Mutating a minibinder against an inhibitor of g-type lysozyme

Our target is an inhibitor of g-type lysozyme from Avibacterium.

Target sequence: MKRLMLPLLGLGALFTLAGCAESSSKTENVPQVVIENQGFIQHYKGKIVGYDFKSYHFKANAGQVVTLTLKTTGDAEAFLFDREGYIYGEPYVLPLSGDHEVRVAQPRNSARKGKSASYELEIKVE

Starting binder: QEEEDIEYDPNISEEEIKKMSIKELKILLRQLWDYDDDDKGEIVLKIMKEKLGISERTFKILLMVFKHPPPDGENDPPLFSKSDVKLFLELLQ

This is the structural model for those sequences.
């Protein structure tokens, strides 16, 4: 009986090399990255009351990284709509290309009380 | 429509919550969700995290869904993916 677990270790080493290769391939950082996967930053100001929410759309490609930053006078929070496992404050790798939606809303407790919140939203795509 | 065995007690202590079974914690979490008690809800979720071995990342998702449910109600926006909401609803079952 051959224990062929070595291919698994070899794959692990290749996986490590793949991680290193991304950092060293600077020949790709010039024109093709700029043309296809351009990063950008968008800024918005807004206000919500009660159960109202605001939507902000952006276009980006799978593999790009989104970071949301929200400053608010109240309880407003920002989220990527319909993106599994999104956690505010963490960089999020987009799983697909196309249209993406950010929503700004209040928790139910704050919304039910009719609270208002003013905010500044930054959407950073890398 | 069956009544729950546990009546909602807004003054229940954290020590009392720690002694509850998983079944009782699920009932309490649902009641706290219906009453929008975010503070007690977070405490219950933390205790369930410990008892069920839930990861810190999954706990953060569950807490965000708890605070911002996309309920059958018409006034709350659907803030999260359907799979994240399903994860939370499965916790309550």
């Amino acid at each position: 009986m051959k224990r062929l677990m070595l291919p698994l270790l070899g794959l692990g080493a290749l996986f490590t090399l793949a991680g290193c290769a991304e950092s060293s391939s600077k020949t790709e950082n010039v024109p093709q990255v700029v043309i296809e996967n351009q990063g950008f930053i968008q800024h918005y100001k807004g206000k919500i009351v009660g159960y109202d929410f605001k939507s902000y759309h952006f276009k980006a490609n799978a593999g790009q990284v989104v970071t949301l930053t929200l400053k608010t006078t109240g309880d407003a929070e920002a989220f990527l709509f319909d993106r599994e496992g999104y956690i505010y404050g963490e960089p999020y790798v987009l799983p697909l290309s196309g249209d993406h939606e950010v929503r700004v809303a209040q928790p139910r407790n704050s919304a039910r009380k009719g609270k208002s919140a003013s905010y500044e939203l930054e959407i950073k795509v890398e | 429509q069956e009544e729950e065995d546990i009546e909602y007690d807004p003054n229940i202590s954290e020590e009392e919550i720690k002694k509850m079974s998983i079944k009782e914690l699920k009932i309490l979490l649902r009641q706290l969700w219906d009453y929008d008690d975010d503070d007690k809800g977070e405490i219950v979720l933390k205790i369930m995290k410990e008892k069920l071995g839930i990861s810190e990342r999954t706990f953060k998702i569950l807490l965000m869904v708890f605070k911002h449910p996309p309920p059958d109600g018409e006034n709350d926006p659907p803030l999260f993916s359907k799979s994240d909401v399903k994860l939370f609803l499965e916790l309550l079952q």

Every structure and outcome here is a model's prediction, and none has been measured.

We modify the starting binder through D36A + M48L + D76Y, and its predicted affinity rises. Ala36 gives up the aspartate's salt bridge to target Arg112 and its contact with Arg108, but the backbone of neighboring Tyr35 gains a hydrogen bond to Arg112. The new Tyr76 reaches target Tyr51, while position 48 makes no lasting contact before or after. We cannot divide the credit, but all three mutations carry forward as the current lead.

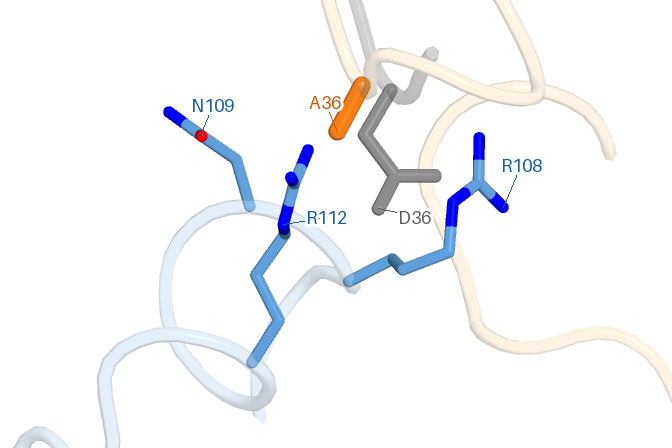
D36A beside target Arg108, Asn109 and Arg112, with the old side chain gray, the new one orange and target residues blue. Dashes in these pictures mark polar contacts in a single prediction; the discussion ignores those that don't recur across predictions.

Predicted affinity for the D38E + K60E + K67F design goes down sharply. Glu38 settles against target Asn109, but the binder loses two salt bridges, Lys60 to target Glu90 and Lys67 to target Glu77. These acids probably want positive partners.

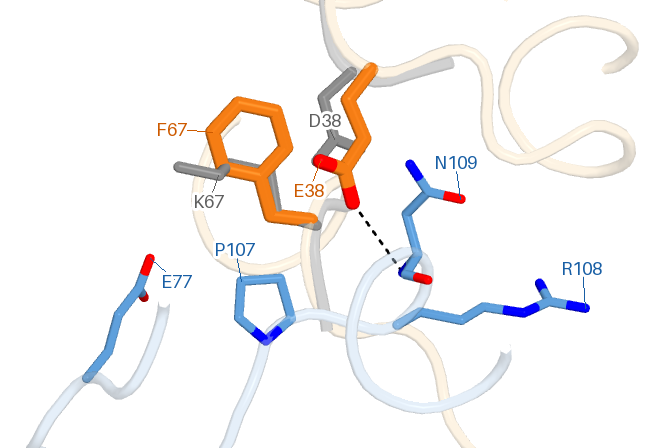
K67F and D38E with target Glu77, Pro107, Arg108 and Asn109.

The effect of A36M + L79M + D84E on modelled binding, judged against the current lead, is a large reduction. Binder Leu79 fits against target Phe79, Arg103 and Ala105, and its backbone hydrogen-bonds to that of Asp82. Methionine keeps only Phe79. The binder's Met36 adds contacts and its Glu84 retains the old ones, but the Tyr35 bond disappears.

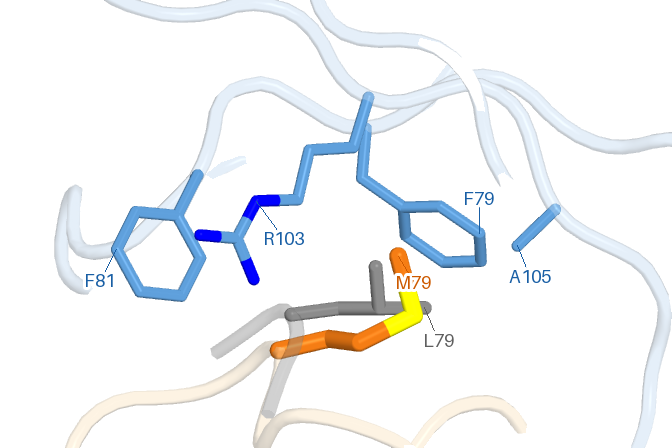
L79M with target Phe79, Phe81, Arg103 and Ala105.

With Y35K + F66R + L79R, expected affinity falls steeply. Lys35 preserves the backbone bond to target Arg112, but Arg66 loses the one to Arg108. Arg79 bonds to the backbone of target Gln106, yet leaves Arg103 and Ala105. Leucine's compact, branched shape may fit there better than either long chain.

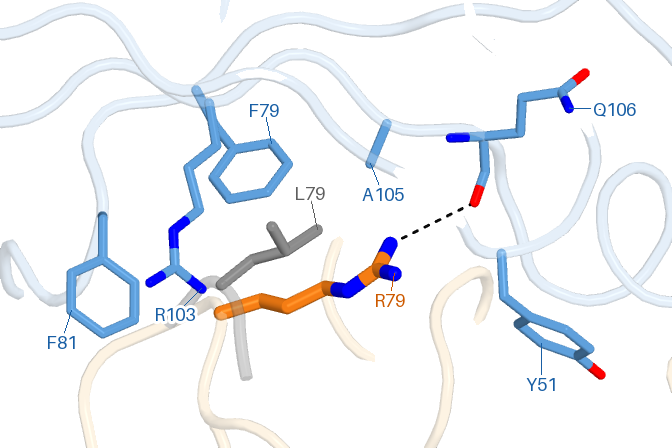
L79R with target Tyr51, Phe79, Phe81, Arg103, Ala105 and Gln106.

Predicted affinity for Y76F stays about the same. Removing the hydroxyl ends the contact with target Tyr51, so that contact seems to matter little. We keep Tyr76.

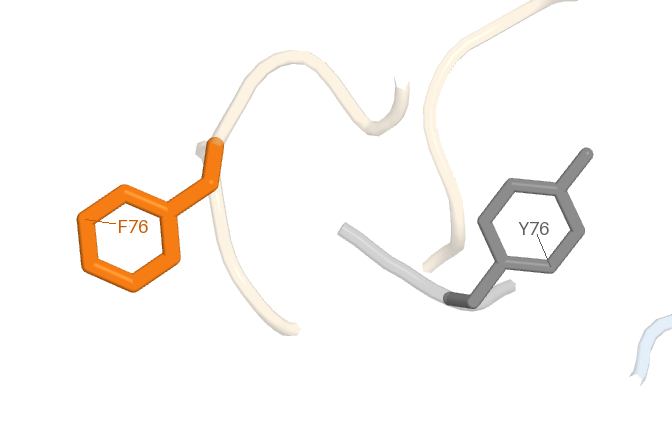
Y76F, with the old binder laid onto the new pose and no target residue near enough to draw.

The computed effect of W33Q + M64V + K67Y is a large reduction in binding. Gln33 loses the tryptophan's contacts with target Arg108, and the shorter Val64 no longer reaches target Ile87. Tyr67 keeps its backbone bond to Arg108 but, being uncharged, cannot replace the salt bridge to Glu77.

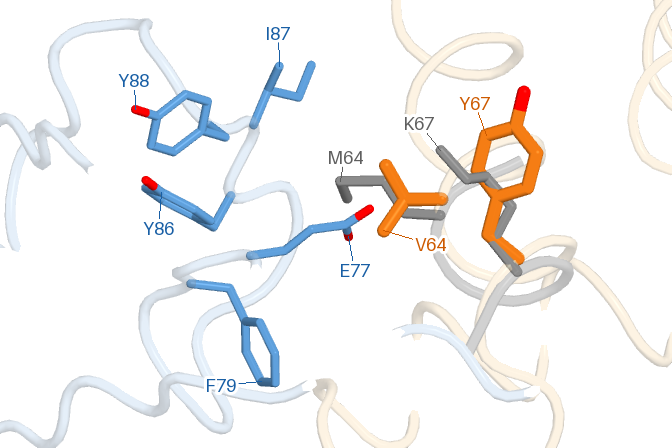
K67Y and M64V with target Glu77, Phe79, Tyr86, Ile87 and Tyr88.

We change the binder through P78A + S81L + D84E, and predicted affinity drops a long way. Ala78 retains the backbone bond to target Arg103, and Leu81 adds contact with target Asp82. However, binder residue 84 stops resting against target Glu84, and Leu79 loses its bond to Asp82. Larger side chains may sit poorly along this acidic loop.

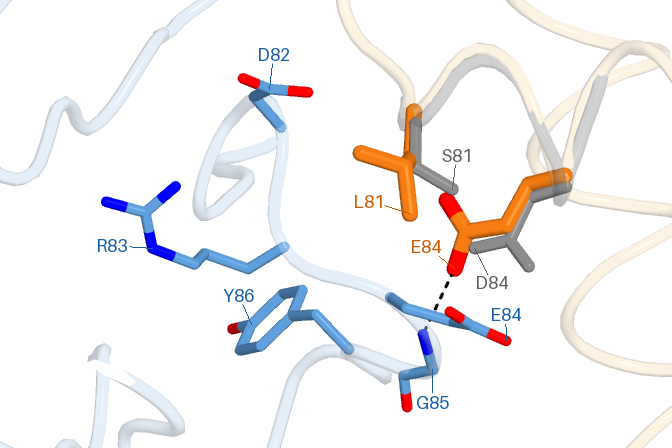
D84E and S81L with target Asp82, Arg83, Glu84, Gly85 and Tyr86.

Modelled affinity for K60Y + P70Y + S81E goes down greatly. No reliable pose emerges, so we cannot read the new contacts. The mutations remove the charge that paired with target Glu90 and put an acid where serine met target Glu84, either of which could hurt.

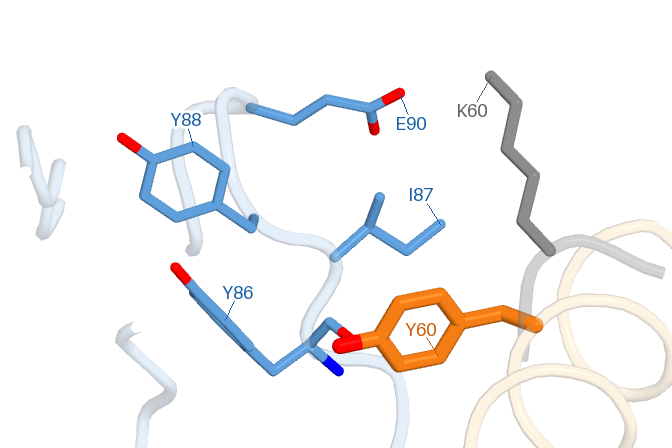
K60Y with target Tyr86, Ile87, Tyr88 and Glu90.

The effect of F66Y + P78K + D84E on predicted binding is a steep reduction. Tyr66 loses the backbone bond to target Arg108, and Lys78 trades the one to Arg103 for contact with Phe81. The binder's Glu84 keeps the aspartate's contacts, but Leu79 again lets go of target Asp82.

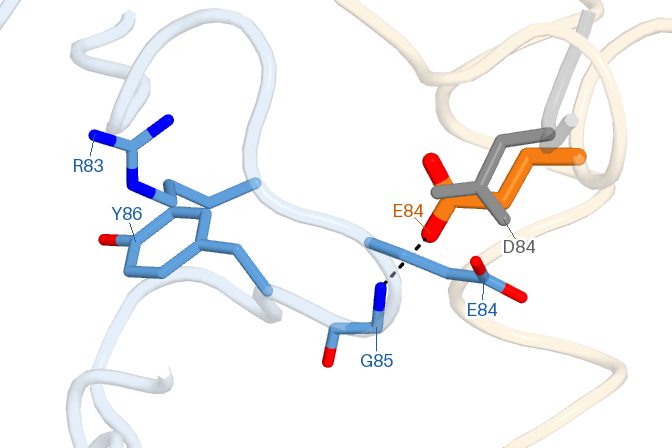
D84E with target Arg83, Glu84, Gly85 and Tyr86.

Through K60Y + I61V + Y76H, expected affinity falls markedly. Tyr60 lies against target Tyr86 and Ile87 and bonds to the backbone of Tyr88, but the Glu90 salt bridge is gone. His76 still meets target Tyr51. The pose shifts, and binder Val61 and Met64 both leave Ile87, plausibly a costly loss of hydrophobic contact.

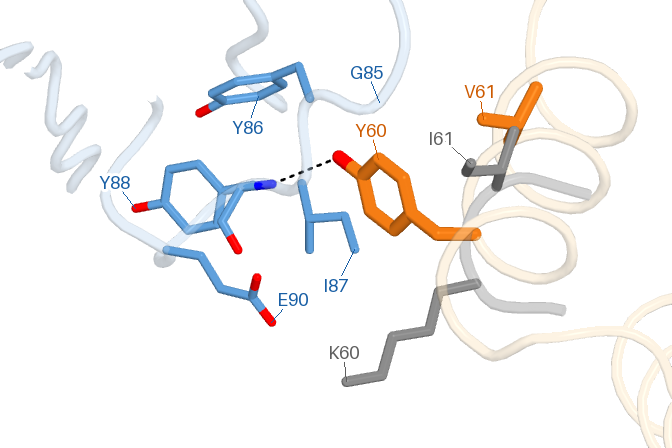
K60Y and I61V with target Gly85, Tyr86, Ile87, Tyr88 and Glu90.

Predicted affinity for D38E + P77L + F80N goes down. Glu38 again meets target Asn109, but Leu77 loses the proline's contact with target Phe53, and Asn80 only grazes target Phe79, where a ring rested before. Binder Trp33 and Tyr35 also lose their backbone bonds.

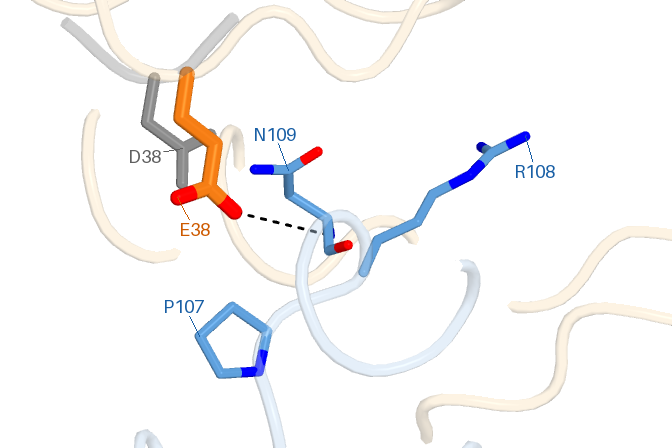
D38E with target Pro107, Arg108 and Asn109.

The modelled effect of H68T is a large reduction in binding, this time from a single mutation. Histidine hydrogen-bonds to target Glu77 and nestles against Glu77, Phe79 and Pro107. Threonine keeps only Phe79, and is probably too short to span that site.

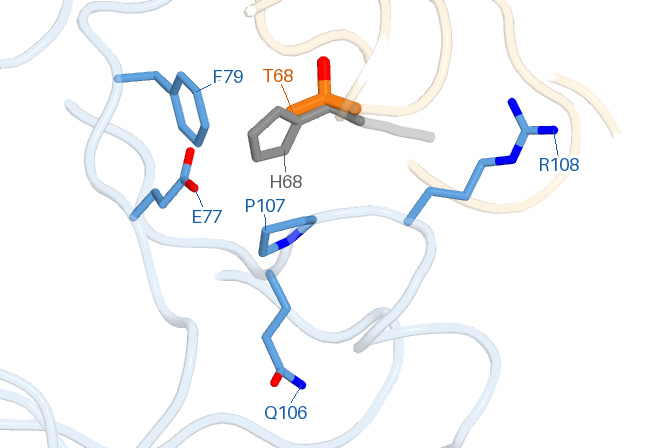
H68T with target Glu77, Phe79, Gln106, Pro107 and Arg108.

We introduce A36Q, and predicted affinity falls. Glutamine adds contact with target Arg108 and its own hydrogen bond to Arg112, but binder Tyr35 loses its bond to that arginine. The original aspartate and the methionine lacked the Tyr35 bond too, which suggests that alanine leaves room for it.

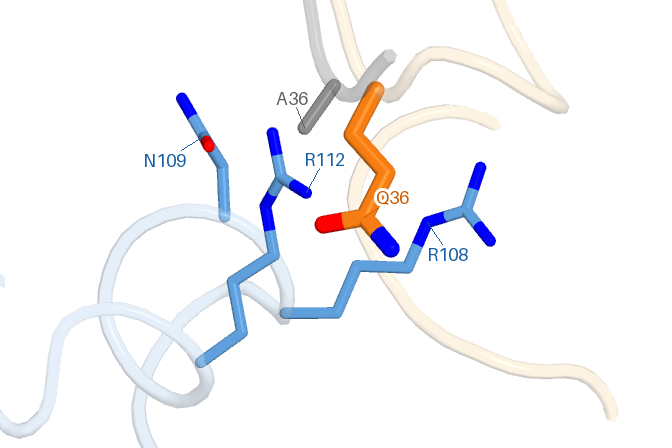
A36Q with target Arg108, Asn109 and Arg112.

Computed affinity for A36L + F66Y + S81D goes down. Leu36 reaches target Arg108, and once more the Tyr35 bond goes. Tyr66 again loses its backbone contact, while Asp81 brings a negative charge close to target Asp82 and Glu84, where we would expect repulsion.

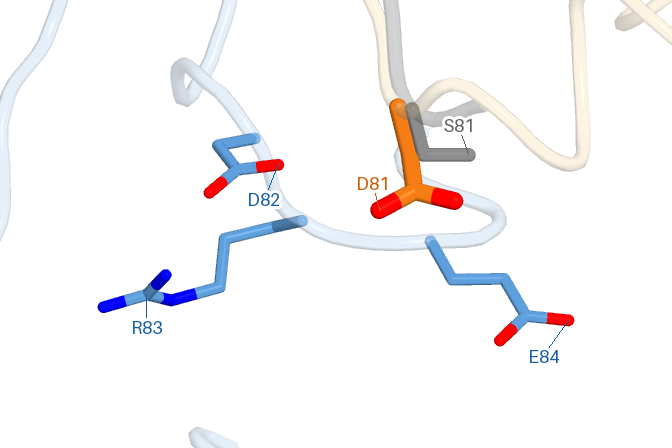
S81D with target Asp82, Arg83 and Glu84, the old binder laid onto the new pose.

The effect of F66E + N75D + P78H on predicted binding is a reduction. Glu66 loses the bond to target Arg108, Asp75 loses a faint contact with Tyr51, and His78 keeps the bond to Arg103. Further away, binder Met64, His68 and Leu79 each lose a contact, so no single cause stands out.

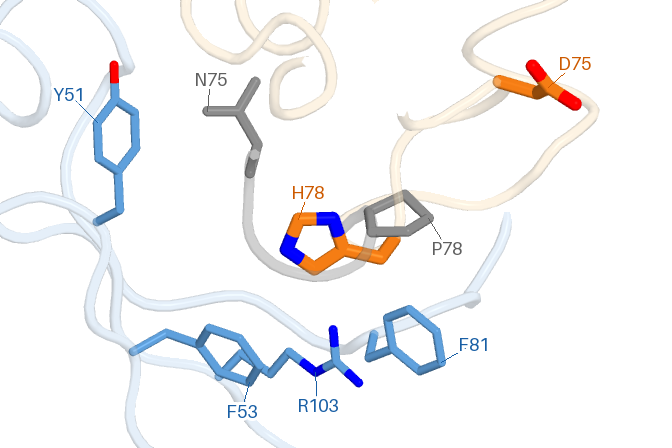
P78H and N75D with target Tyr51, Phe53, Phe81 and Arg103.

With D84Q, modelled affinity falls. The binder's aspartate sits against target Glu84 and bonds to the backbone of Gly85. Glutamine bonds to the backbone of Arg83 instead, and binder Leu79 loses its bond to Asp82. We might expect removing an acid to help here, but aspartate's short reach may matter more.

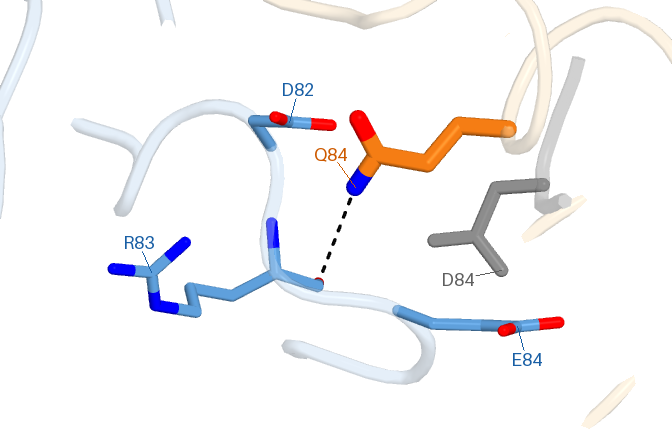
D84Q with target Asp82, Arg83 and Glu84, the old binder laid onto the new pose.

Predicted affinity for P78Y + F80R + S83H goes down. Tyr78 meets target Ala105, His83 meets target Glu84, and the backbone bond to Arg103 passes from binder residue 78 to Pro77. But both Arg80 and His68 come away from target Phe79, and uncovering that ring may outweigh the gains.

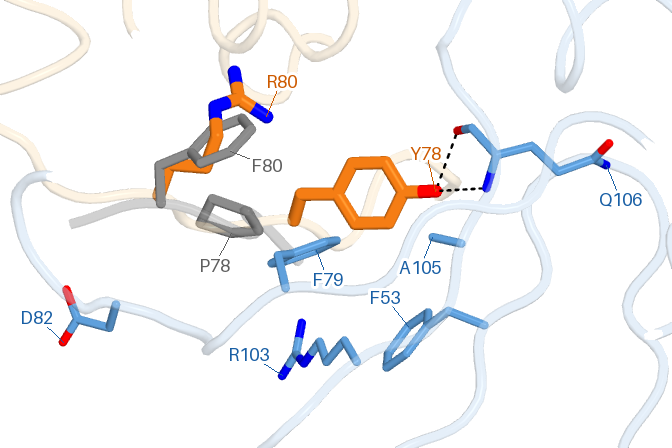
P78Y and F80R with target Phe53, Phe79, Asp82, Arg103, Ala105 and Gln106.

The effect of M64Q on predicted binding is an improvement. In the current lead, methionine touches only target Ile87. Glutamine keeps that contact, reaches Phe79, and hydrogen-bonds to the backbone of Tyr86 and Tyr88. It seems to offer the length that valine lacked, plus an amide for those backbone groups. This design becomes the current lead.

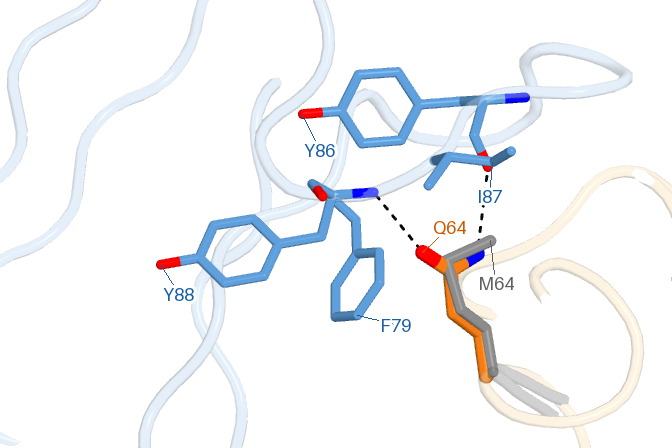
M64Q with target Phe79, Tyr86, Ile87 and Tyr88.

We modify that binder through I61L, and expected affinity holds roughly steady. Leucine covers target Gly85 and Ile87 just as isoleucine does, so we keep Ile61.

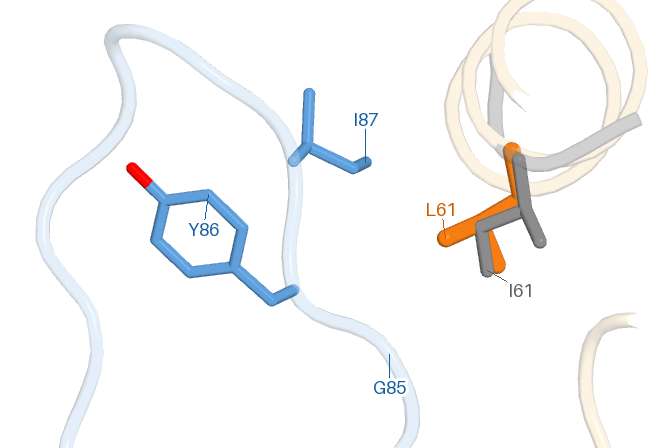
I61L with target Gly85, Tyr86 and Ile87.

The best design overall is therefore D36A + M48L + M64Q + D76Y. It has a confidently modelled interface and is predicted to bind far better than the starting binder.

Final binder: QEEEDIEYDPNISEEEIKKMSIKELKILLRQLWDYADDDKGEIVLKILKEKLGISERTFKILLQVFKHPPPDGENYPPLFSKSDVKLFLELLQ

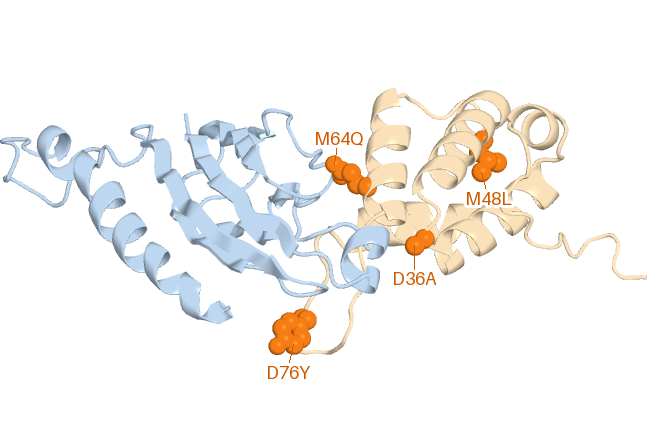
The final complex, with the target pale blue, the binder pale orange and side chains that differ from the start as orange spheres.

So what does this target want? The predictions favor covering its Phe79 and Ile87, with the binder's Leu79 and Phe80 on the first, isoleucine or leucine at 61 on the second, and Gln64 touching both while bonding to the target's backbone. They favor histidine at binder position 68 and positive charges facing target Glu77 and Glu90, supplied by Lys67, Lys60 and Arg57. Small side chains do best at the edges: Ala36 by target Arg112, and Ser81 and Asp84 along the acidic loop. The evidence is most direct for binder positions 36, 61, 64, 68 and 84, which were changed alone. The rest is inferred from combined mutations or, for Arg57, from contacts only.

The predictions argue against removing those lysines, shortening His68, enlarging Ala36 or putting an acid at binder position 81. They also warn against new side-chain contacts that come at the expense of the binder's backbone hydrogen bonds to target Asp82, Arg108 and Arg112.